# Swapping residues in a minibinder against an SseB N-terminal domain protein

The binder covered a surface made of an exposed strand edge rich in leucine, the hydrophobic side chains around it and several neighbouring loops. That surface belongs to an SseB protein N-terminal domain-containing protein from Pseudonocardiaceae, and the sequence here may be just one domain of it.

Target: MERRSEGENMSEQPGRTEAAEASGARLLLLLDPEFTLSEEQDHLPPQVILGAWVVDEEGEPSRFHPNPEYRPSTPGSPLDPVDAVLRALADGQDVADQFSVVLRDTVLGIATDDEGVAVIKPAPDGVPSVQVTTSYGHRERVGTGVRWLDVTVEELAAALPRQGVDVLLNPGSPASMRVLADAIRAAAQDA

Starting binder, 63 residues: MVYYVEKSPIEDFFDELLEAEKNKNIYDKAKREFRARGFMGSAYHVEISDEDDGKYRIKIIKR

Computed backbone of the complex, before any changes:
């Protein structure tokens, strides 16, 4: 058992650390794609910021933090990062590789009944599906008689029946998409 | 390029982010899959600092 000159375990403390000497916090900042940064004005309205990820020194983001002051400027403006990817996919953009990433970073809402049981309804193509939203702004389009359970994608994957039930993301929203349960499970797995 | 955002009404949002950045060991969670996030077209790597003049300073590092 050793002594701990390490009394203070790894005393690389204040003097050589960290936040005090950082040039500023690093973020991955998400803006409304309908907003264009000006090269001639240096003001950024707070309402165009969807939110941000906190990133480490290597640029690796953690969880998405939505901005409560965000106000989509047009009907084409996405409400959250998953909605942005869904809209881009609907437009034919090759961004499917971003889907599992943004799902892992997002707190999802499962629509449930009064007893906390997930509501399963046919998606527009007939497949039984759990109703899931990717941010609060989508919830009014699901209906008024449901409750909401906030989950990670891992928790959603664990809650899905083994077979026969998929996930309908953002029902009633412009870029709503039915997502295979296996795709949800794949997004949840730790590679 | 450098931009400025008025702290009111957005101070709580950025204060939470700055606090999360300080208090969290994010490298274990962040090792996965990050390289895809920059392709959403409107996501910017930035450095943000408090300017003590009622604004946050946002320096774009890359697009």
């Amino acid at each position: 058992m050793e002594r701990r000159s390490e009394g203070e375990n790894m005393s690389e403390q204040p003097g050589r650390t960290e936040a005090a000497e950082a040039s500023g916090a690093r973020l991955l900042l998400l803006l409304d794609p309908e907003f264009t940064l000006s090269e001639e004005q240096d003001h950024l309205p707070p309402q165009v910021i969807l939110g941000a990820w906190v990133v480490d020194e290597e640029g690796e983001p953690s969880r998405f933090h939505p901005n409560p002051e965000y106000r989509p400027s047009t009907p084409g403006s996405p409400l959250d990062p998953v909605d942005a990817v869904l809209r881009a996919l609907a437009d034919g953009q090759d961004v499917a590789d971003q889907f599992s990433v943004v799902l892992r970073d997002t707190v999802l809402g499962i629509a449930t009944d009064d007893e906390g049981v997930a509501v399963i309804k046919p998606a527009p193509d007939g497949v039984p599906s759990v109703q899931v939203t990717t941010s609060y702004g989508h919830r009014e389009r699901v209906g008024t008689g449901v409750r909401w359970l906030d989950v990670t994608v891992e928790e959603l994957a664990a809650a899905l029946p083994r077979q026969g039930v998929d996930v309908l993301l953002n029902p009633g929203s412009p870029a709503s998409m039915r997502v295979l349960a296996d795709a949800i499970r794949a997004a949840a797995q730790d590679a | 390029m450098v931009y400025y955002v008025e702290k009111s009404p957005i101070e709580d949002f950025f204060d939470e982010l700055l606090e999360a950045e300080k208090n969290k060991n994010i490298y274990d969670k962040a090792k996965r899959e990050f390289r895809a996030r920059g392709f959403m077209g409107s996501a910017y790597h930035v450095e943000i600092s408090d300017e003590d003049d009622g604004k946050y300073r946002i320096k774009i590092i890359k697009r």

All structures and binding effects below came from computation, with nothing measured at the bench.

At the start, the binder's second strand paired with target A25, L27, L29 and L31 through backbone hydrogen bonds, while its first strand bonded to target D42 and L44. The binder's helix laid F13, F14 and L17 across a patch that included target L27, I49, V54 and H65. Each design was made from, and compared with, the best one so far, called the reference.

## Y3K/E6I

Y3K/E6I made for an essentially unchanged binder in the prediction. In the first strand, Y3 had rested against target L37 and D42 and hydrogen-bonded to the S38 backbone. Lysine gave up the packing, kept that bond and added another to the target Q41 backbone. I6 settled against target H43, which the glutamate had only grazed. Gains and losses may have cancelled, and neither swap was kept.

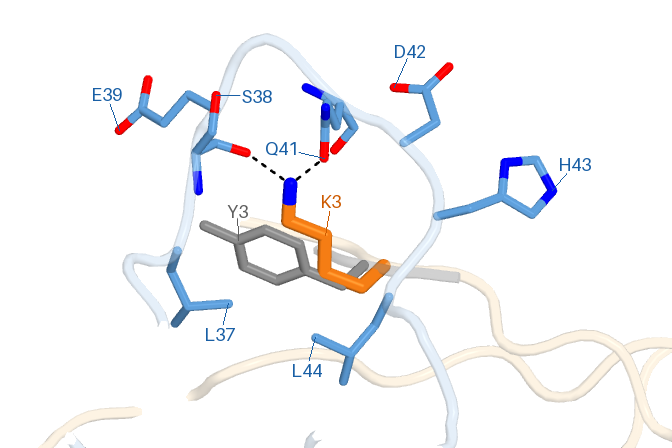
Y3K near target L37, S38, Q41 and D42, with the old side chain gray, the new one orange and target residues blue. Here and below, any dashes link polar atoms that lie close in one sampled model; the description keeps to bonds found in a majority of the models.

## A30V/I48L

Set against the reference, A30V/I48L was a roughly equivalent predicted binder. Loop position 30 remained at the fringe of the interface, near target P61. In the second strand, L48 preserved the backbone bond to target A25 and the contact with L27, but lost the isoleucine's packing against A25. The starting design remained the reference.

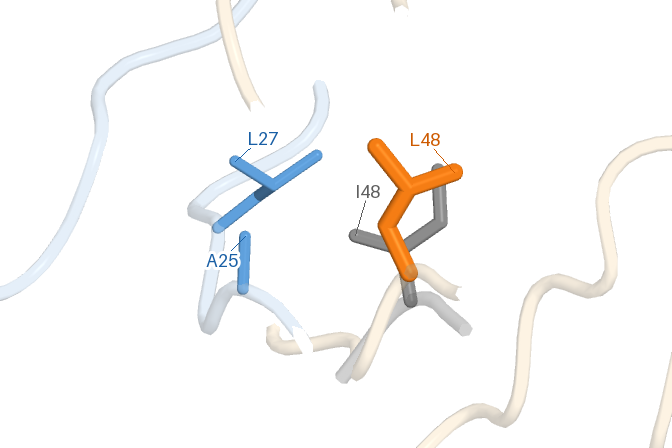
I48L beside target A25 and L27.

## A20L/R37Y

With A20L/R37Y in place, the binder was predicted to bind better. The helix residue A20 had hardly reached target V54, whereas the longer leucine lay against target H65. In the loop after the helix, R37 had only brushed target Q98, and tyrosine found target V102. Binder F14 also picked up target L29, although binder R32 came close to the like-charged target R104.

Both swaps plausibly buried more nonpolar surface, so neither could take sole credit. This became the reference.

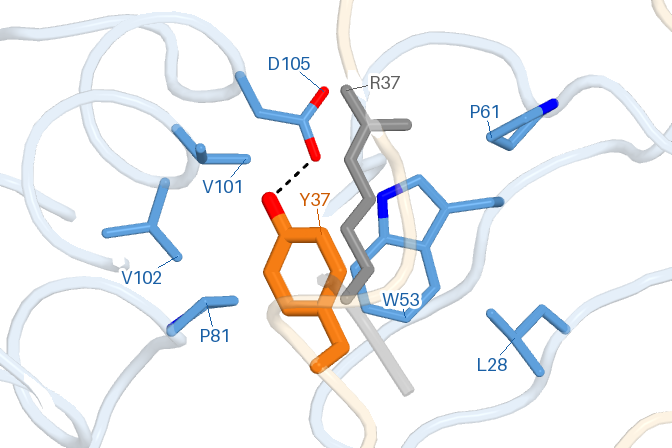
R37Y among target L28, W53, V101 and V102.

## F34M/M40W

Carrying F34M/M40W, the modelled complex appeared about as stable as the reference. In the binder's loop, M34 retained the phenylalanine's contact with target W53 and added L28 and P61. W40 reached target L30, P81 and A84, where methionine had held no steady contact, while binder F39 lost target A84. The extra packing brought no clear benefit, and the pair was dropped.

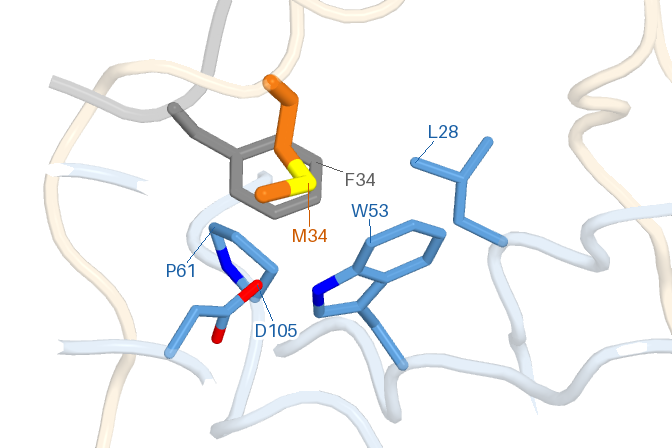
F34M near target L28, W53, P61 and D105.

## Y3N/A30N

Y3N/A30N made for a far worse predicted binder. In the reference, Y3 had engaged target L37, S38 and D42, and A30 had formed a backbone bond with target P61. The variant could not be placed reliably, so its contacts were unknown.

Losing the aromatic ring seemed an incomplete explanation, since lysine had been tolerated at position 3 alongside E6I. Asparagine may have been too short there, or may have disturbed the loop at position 30. Both swaps were discarded.

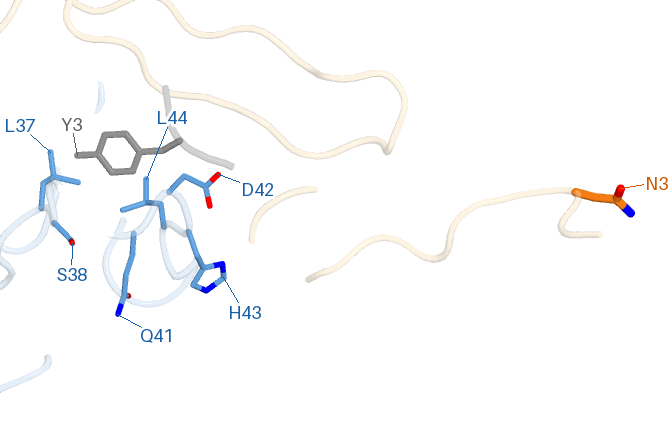
Y3N, with the variant laid onto the earlier design's pose, near target L37, S38 and D42.

## E21Y/S42Q

The E21Y/S42Q variant was predicted to be a stronger binder than the reference. On the helix, Y21 kept the glutamate's contacts with target A25 and V54 and added R26, whose long side chain can lie against an aromatic ring.

In the second strand, Q42 retained the main-chain pairing with target L31. Serine had made a further bond to that backbone and touched target P33, whereas glutamine bonded to the backbones of target P33 and F35, probably thanks to its longer reach. Binder M40 gained target P81, and binder K29 lost target D56. Either swap could have driven the improvement, and both were carried forward.

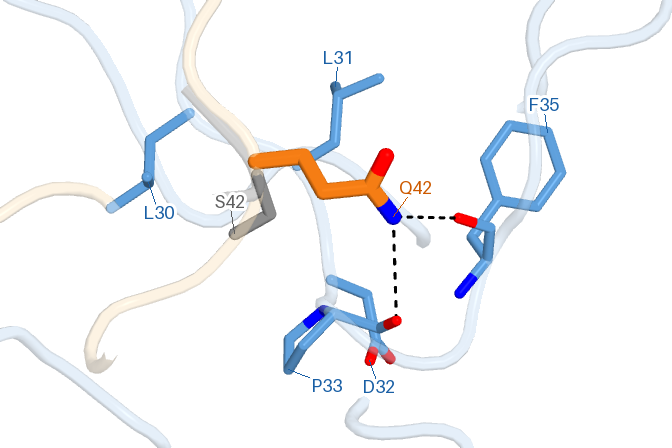
S42Q alongside target L31, D32, P33 and F35.

## A43V/S49F

With A43V/S49F, the binder was expected to bind about the same. Both positions lay in the second strand. V43 touched target L28 just as alanine had, and F49 covered target S23 and G24, where serine had only skimmed G24. Those small loop residues perhaps offered a ring too little burial to matter. The reference stood.

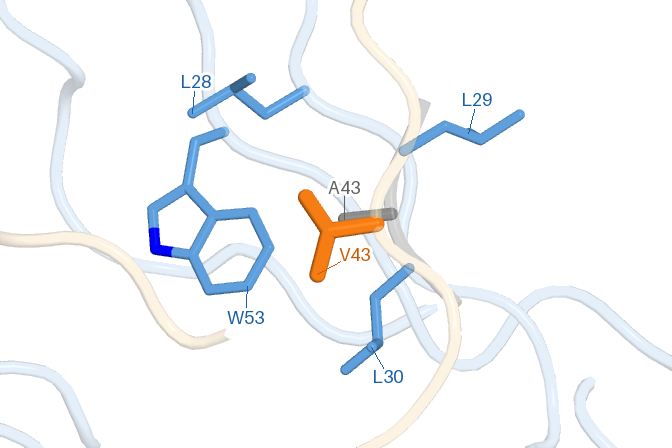
A43V near target L28, L29, L30 and W53.

## F34A/Q42N

With F34A/Q42N, the computed complex looked about as stable as the reference. Alanine gave up the ring's contacts with target L28, W53 and P61, but its backbone bonded to target Q98, which binder A36 now also touched. N42 kept the bonds to target L31 and F35 and lost the one to P33. The loop seemed able to compensate for the missing ring, though neither swap was adopted.

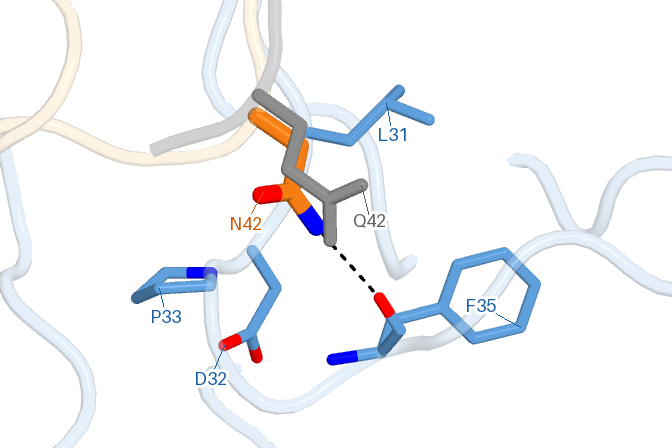
Q42N beside target L31, D32, P33 and F35.

## R32P/I48L

R32P/I48L left predicted binding more or less unchanged. Loop residue R32 had lain against target V101 and formed a salt bridge with D105, while proline touched target P61 instead. L48 again lost the packing against target A25, and binder F14 lost target L27 and L29. The contacts did not explain why these losses cost so little. The pair was set aside.

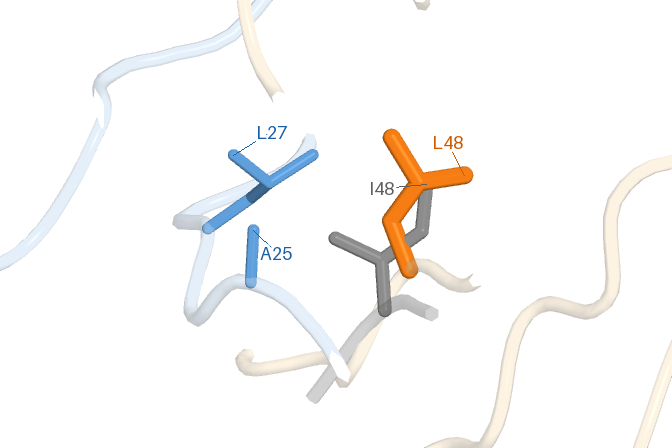
I48L with target A25 and L27.

## I26V/D28N

Compared with the reference, I26V/D28N was a near-equivalent binder in the model. Neither residue at loop position 26 held a steady target contact. D28 had engaged target R63 through a backbone bond, packing and a salt bridge, all of which vanished with the neutral asparagine. Binder A30 also lost its bond to target P61, while binder E47 gained target S23. These loop contacts therefore seemed dispensable, and the reference was unchanged.

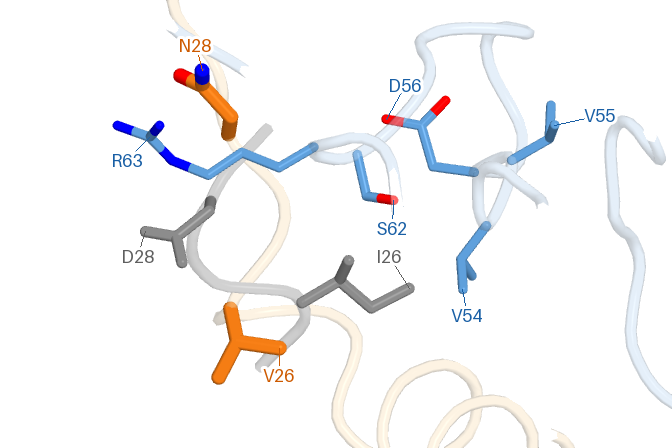
D28N and I26V near target V54, D56, S62 and R63.

## F34W/R57N

With F34W/R57N in place, the binder was predicted to hold the target about equally well. W34 stayed against target W53 but traded L28 and P61 for V101. In the third strand, N57 lost only a glancing contact with target R16. Binder Y4 gained target H43, and the bond from binder A30 to target P61 disappeared. A larger ring at position 34 showed no evident advantage, and neither swap was kept.

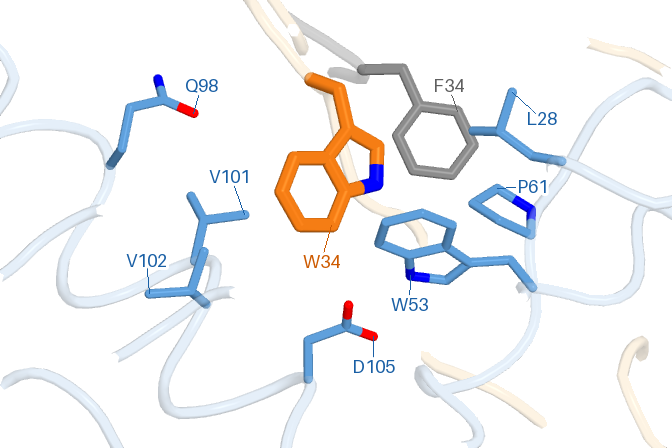
F34W among target L28, W53, P61 and V101.

## F14L/R57P

Carrying F14L/R57P, the modelled complex appeared far less stable than the reference. F14 had reached from the helix into the hydrophobic patch of target L27, L29 and I49, while R57 had been peripheral. No trustworthy binding arrangement emerged for the variant.

Leucine may have underfilled the patch. Alternatively, proline, which lacks a backbone amide hydrogen, may have disrupted the third strand where asparagine had been tolerated. The two effects could not be separated, and the design was dropped.

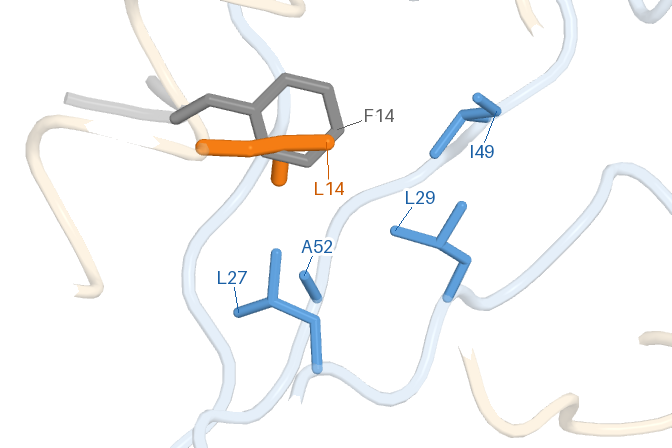
F14L facing target L27, L29, I49 and A52.

## V5I/L17R/Y21D

V5I/L17R/Y21D made for a much poorer binder in the prediction. In the first strand, I5 touched target L44 and P46 as valine had. On the helix, R17 retained the contacts with target L27, V54 and H65 and even hydrogen-bonded to H65. D21 kept target A25 but lost R26 and V54. Binder D28 also let go of target R63, while binder Y3 gained packing against target S38.

A likely cost was placing charged groups against a largely nonpolar patch, since a new hydrogen bond seldom repays stripping water from a charge. None of the swaps went forward.

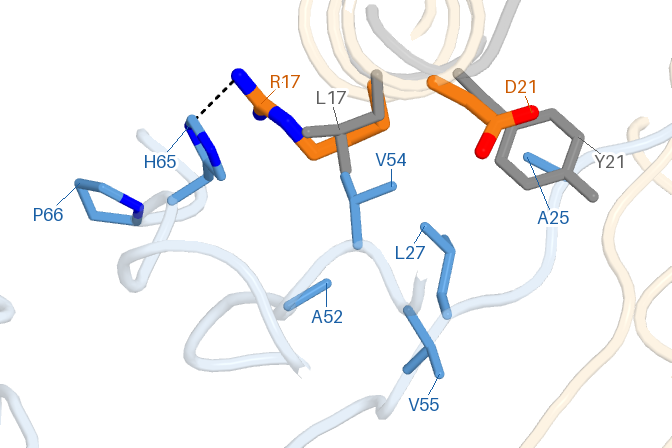
L17R and Y21D near target A25, L27, V54 and H65.

## F34P/M40Y/H45E

Set against the reference, F34P/M40Y/H45E was a stronger predicted binder. P34 exchanged the ring's packing for a backbone bond to target Q98, much as alanine had. M40 had by now been touching target L30, P81 and A84. Tyrosine kept the first two, added target W53, V85 and V102, and hydrogen-bonded to Q98. In the second strand, E45 replaced the histidine's contact with target L28 by a salt bridge to R26.

Binder F39 lost target A84 and V85, and binder K31 gained a salt bridge to target D190 while pressing against the like-charged R104. Tyrosine's ring and polar tip may have suited this site better than the earlier tryptophan, but the new charge pairs or a stiffer loop could also have helped. All three swaps entered the reference.

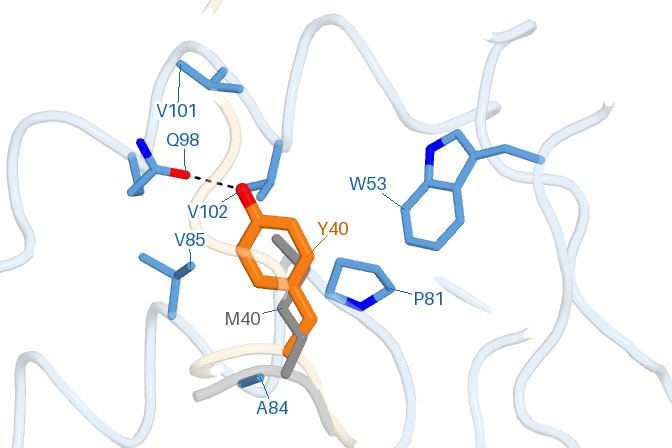
M40Y among target W53, P81, V85, Q98 and V102.

## E6F/A30S

With E6F/A30S in place, the binder was expected to bind better. F6 lay against target H43, which glutamate had scarcely reached. Nearby, binder Y4 shifted its packing from target D42 to H43, and binder Y3 gained target Q41. S30 only grazed target E60, losing alanine's backbone bond to P61 and its contacts with S62 and R63. Binder I26 picked up target S62, and binder K31 no longer held its charge near target R104.

Aromatic packing against histidine could explain why this design advanced when the one with I6 had not, although the loop rearrangement might have mattered too. Both swaps were kept.

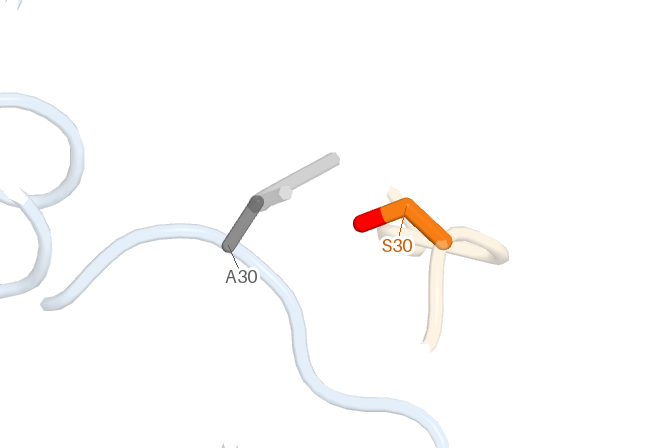
A30S, with the old binder laid onto the new pose and no target residue close enough to be drawn.

## D28V/I48L

With D28V/I48L, the computed complex appeared far less stable than the reference. D28 had been making a backbone bond to target P61, whereas valine rested against S62. L48 once more lost the packing against target A25. The whole binder shifted, with F14 leaving target L27 and L29, Y4 leaving target H43, and I60 meeting target L37.

I48L had been tolerated twice, so suspicion fell on the branched valine or the combination. Because D28N had also been tolerated in an earlier reference, charge loss alone seemed an unlikely cause. The design was discarded.

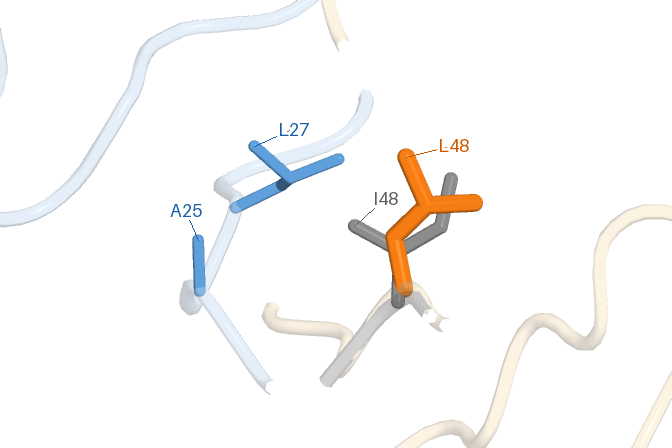
I48L next to target A25 and L27.

## What this target wants from a binder

The best design was the one produced by E6F/A30S, carrying E6F/A20L/E21Y/A30S/F34P/R37Y/M40Y/S42Q/H45E in all. It was predicted to bind far better than the start, with a confidently modelled interface.

Final binder: MVYYVFKSPIEDFFDELLELYKNKNIYDKSKREPRAYGFYGQAYEVEISDEDDGKYRIKIIKR

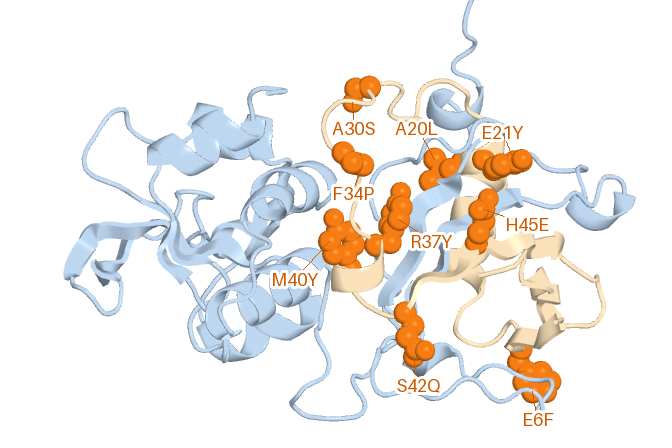
The whole final complex, with the target pale blue, the binder pale orange and side chains that differ from the start as orange spheres.

The predictions favored backbone pairing surrounded by hydrophobic and aromatic packing. Binder positions 42, 44, 46 and 48 paired with the target's strand edge, and Y4 bonded to target D42 and L44. On the helix, F13, F14, L17 and Y21 covered the patch around target L27, V54 and H65.

The favored additions were an aromatic ring at binder position 6 against target H43, tyrosines at 37 and 40 around target W53, an amide at 42 reaching the target backbone, and an acid at 45 facing target R26. Each arrived with other swaps, so its individual value remained an inference. Position 34 accepted very different side chains, and extra bulk at 43 and 49 brought no clear gain.

The predictions argued against charging helix positions 17 and 21 together, and against the pairs Y3N/A30N, F14L/R57P and D28V/I48L. They favored keeping the helix's contact face largely nonpolar and the strands intact, with polar groups placed where the target offered a partner.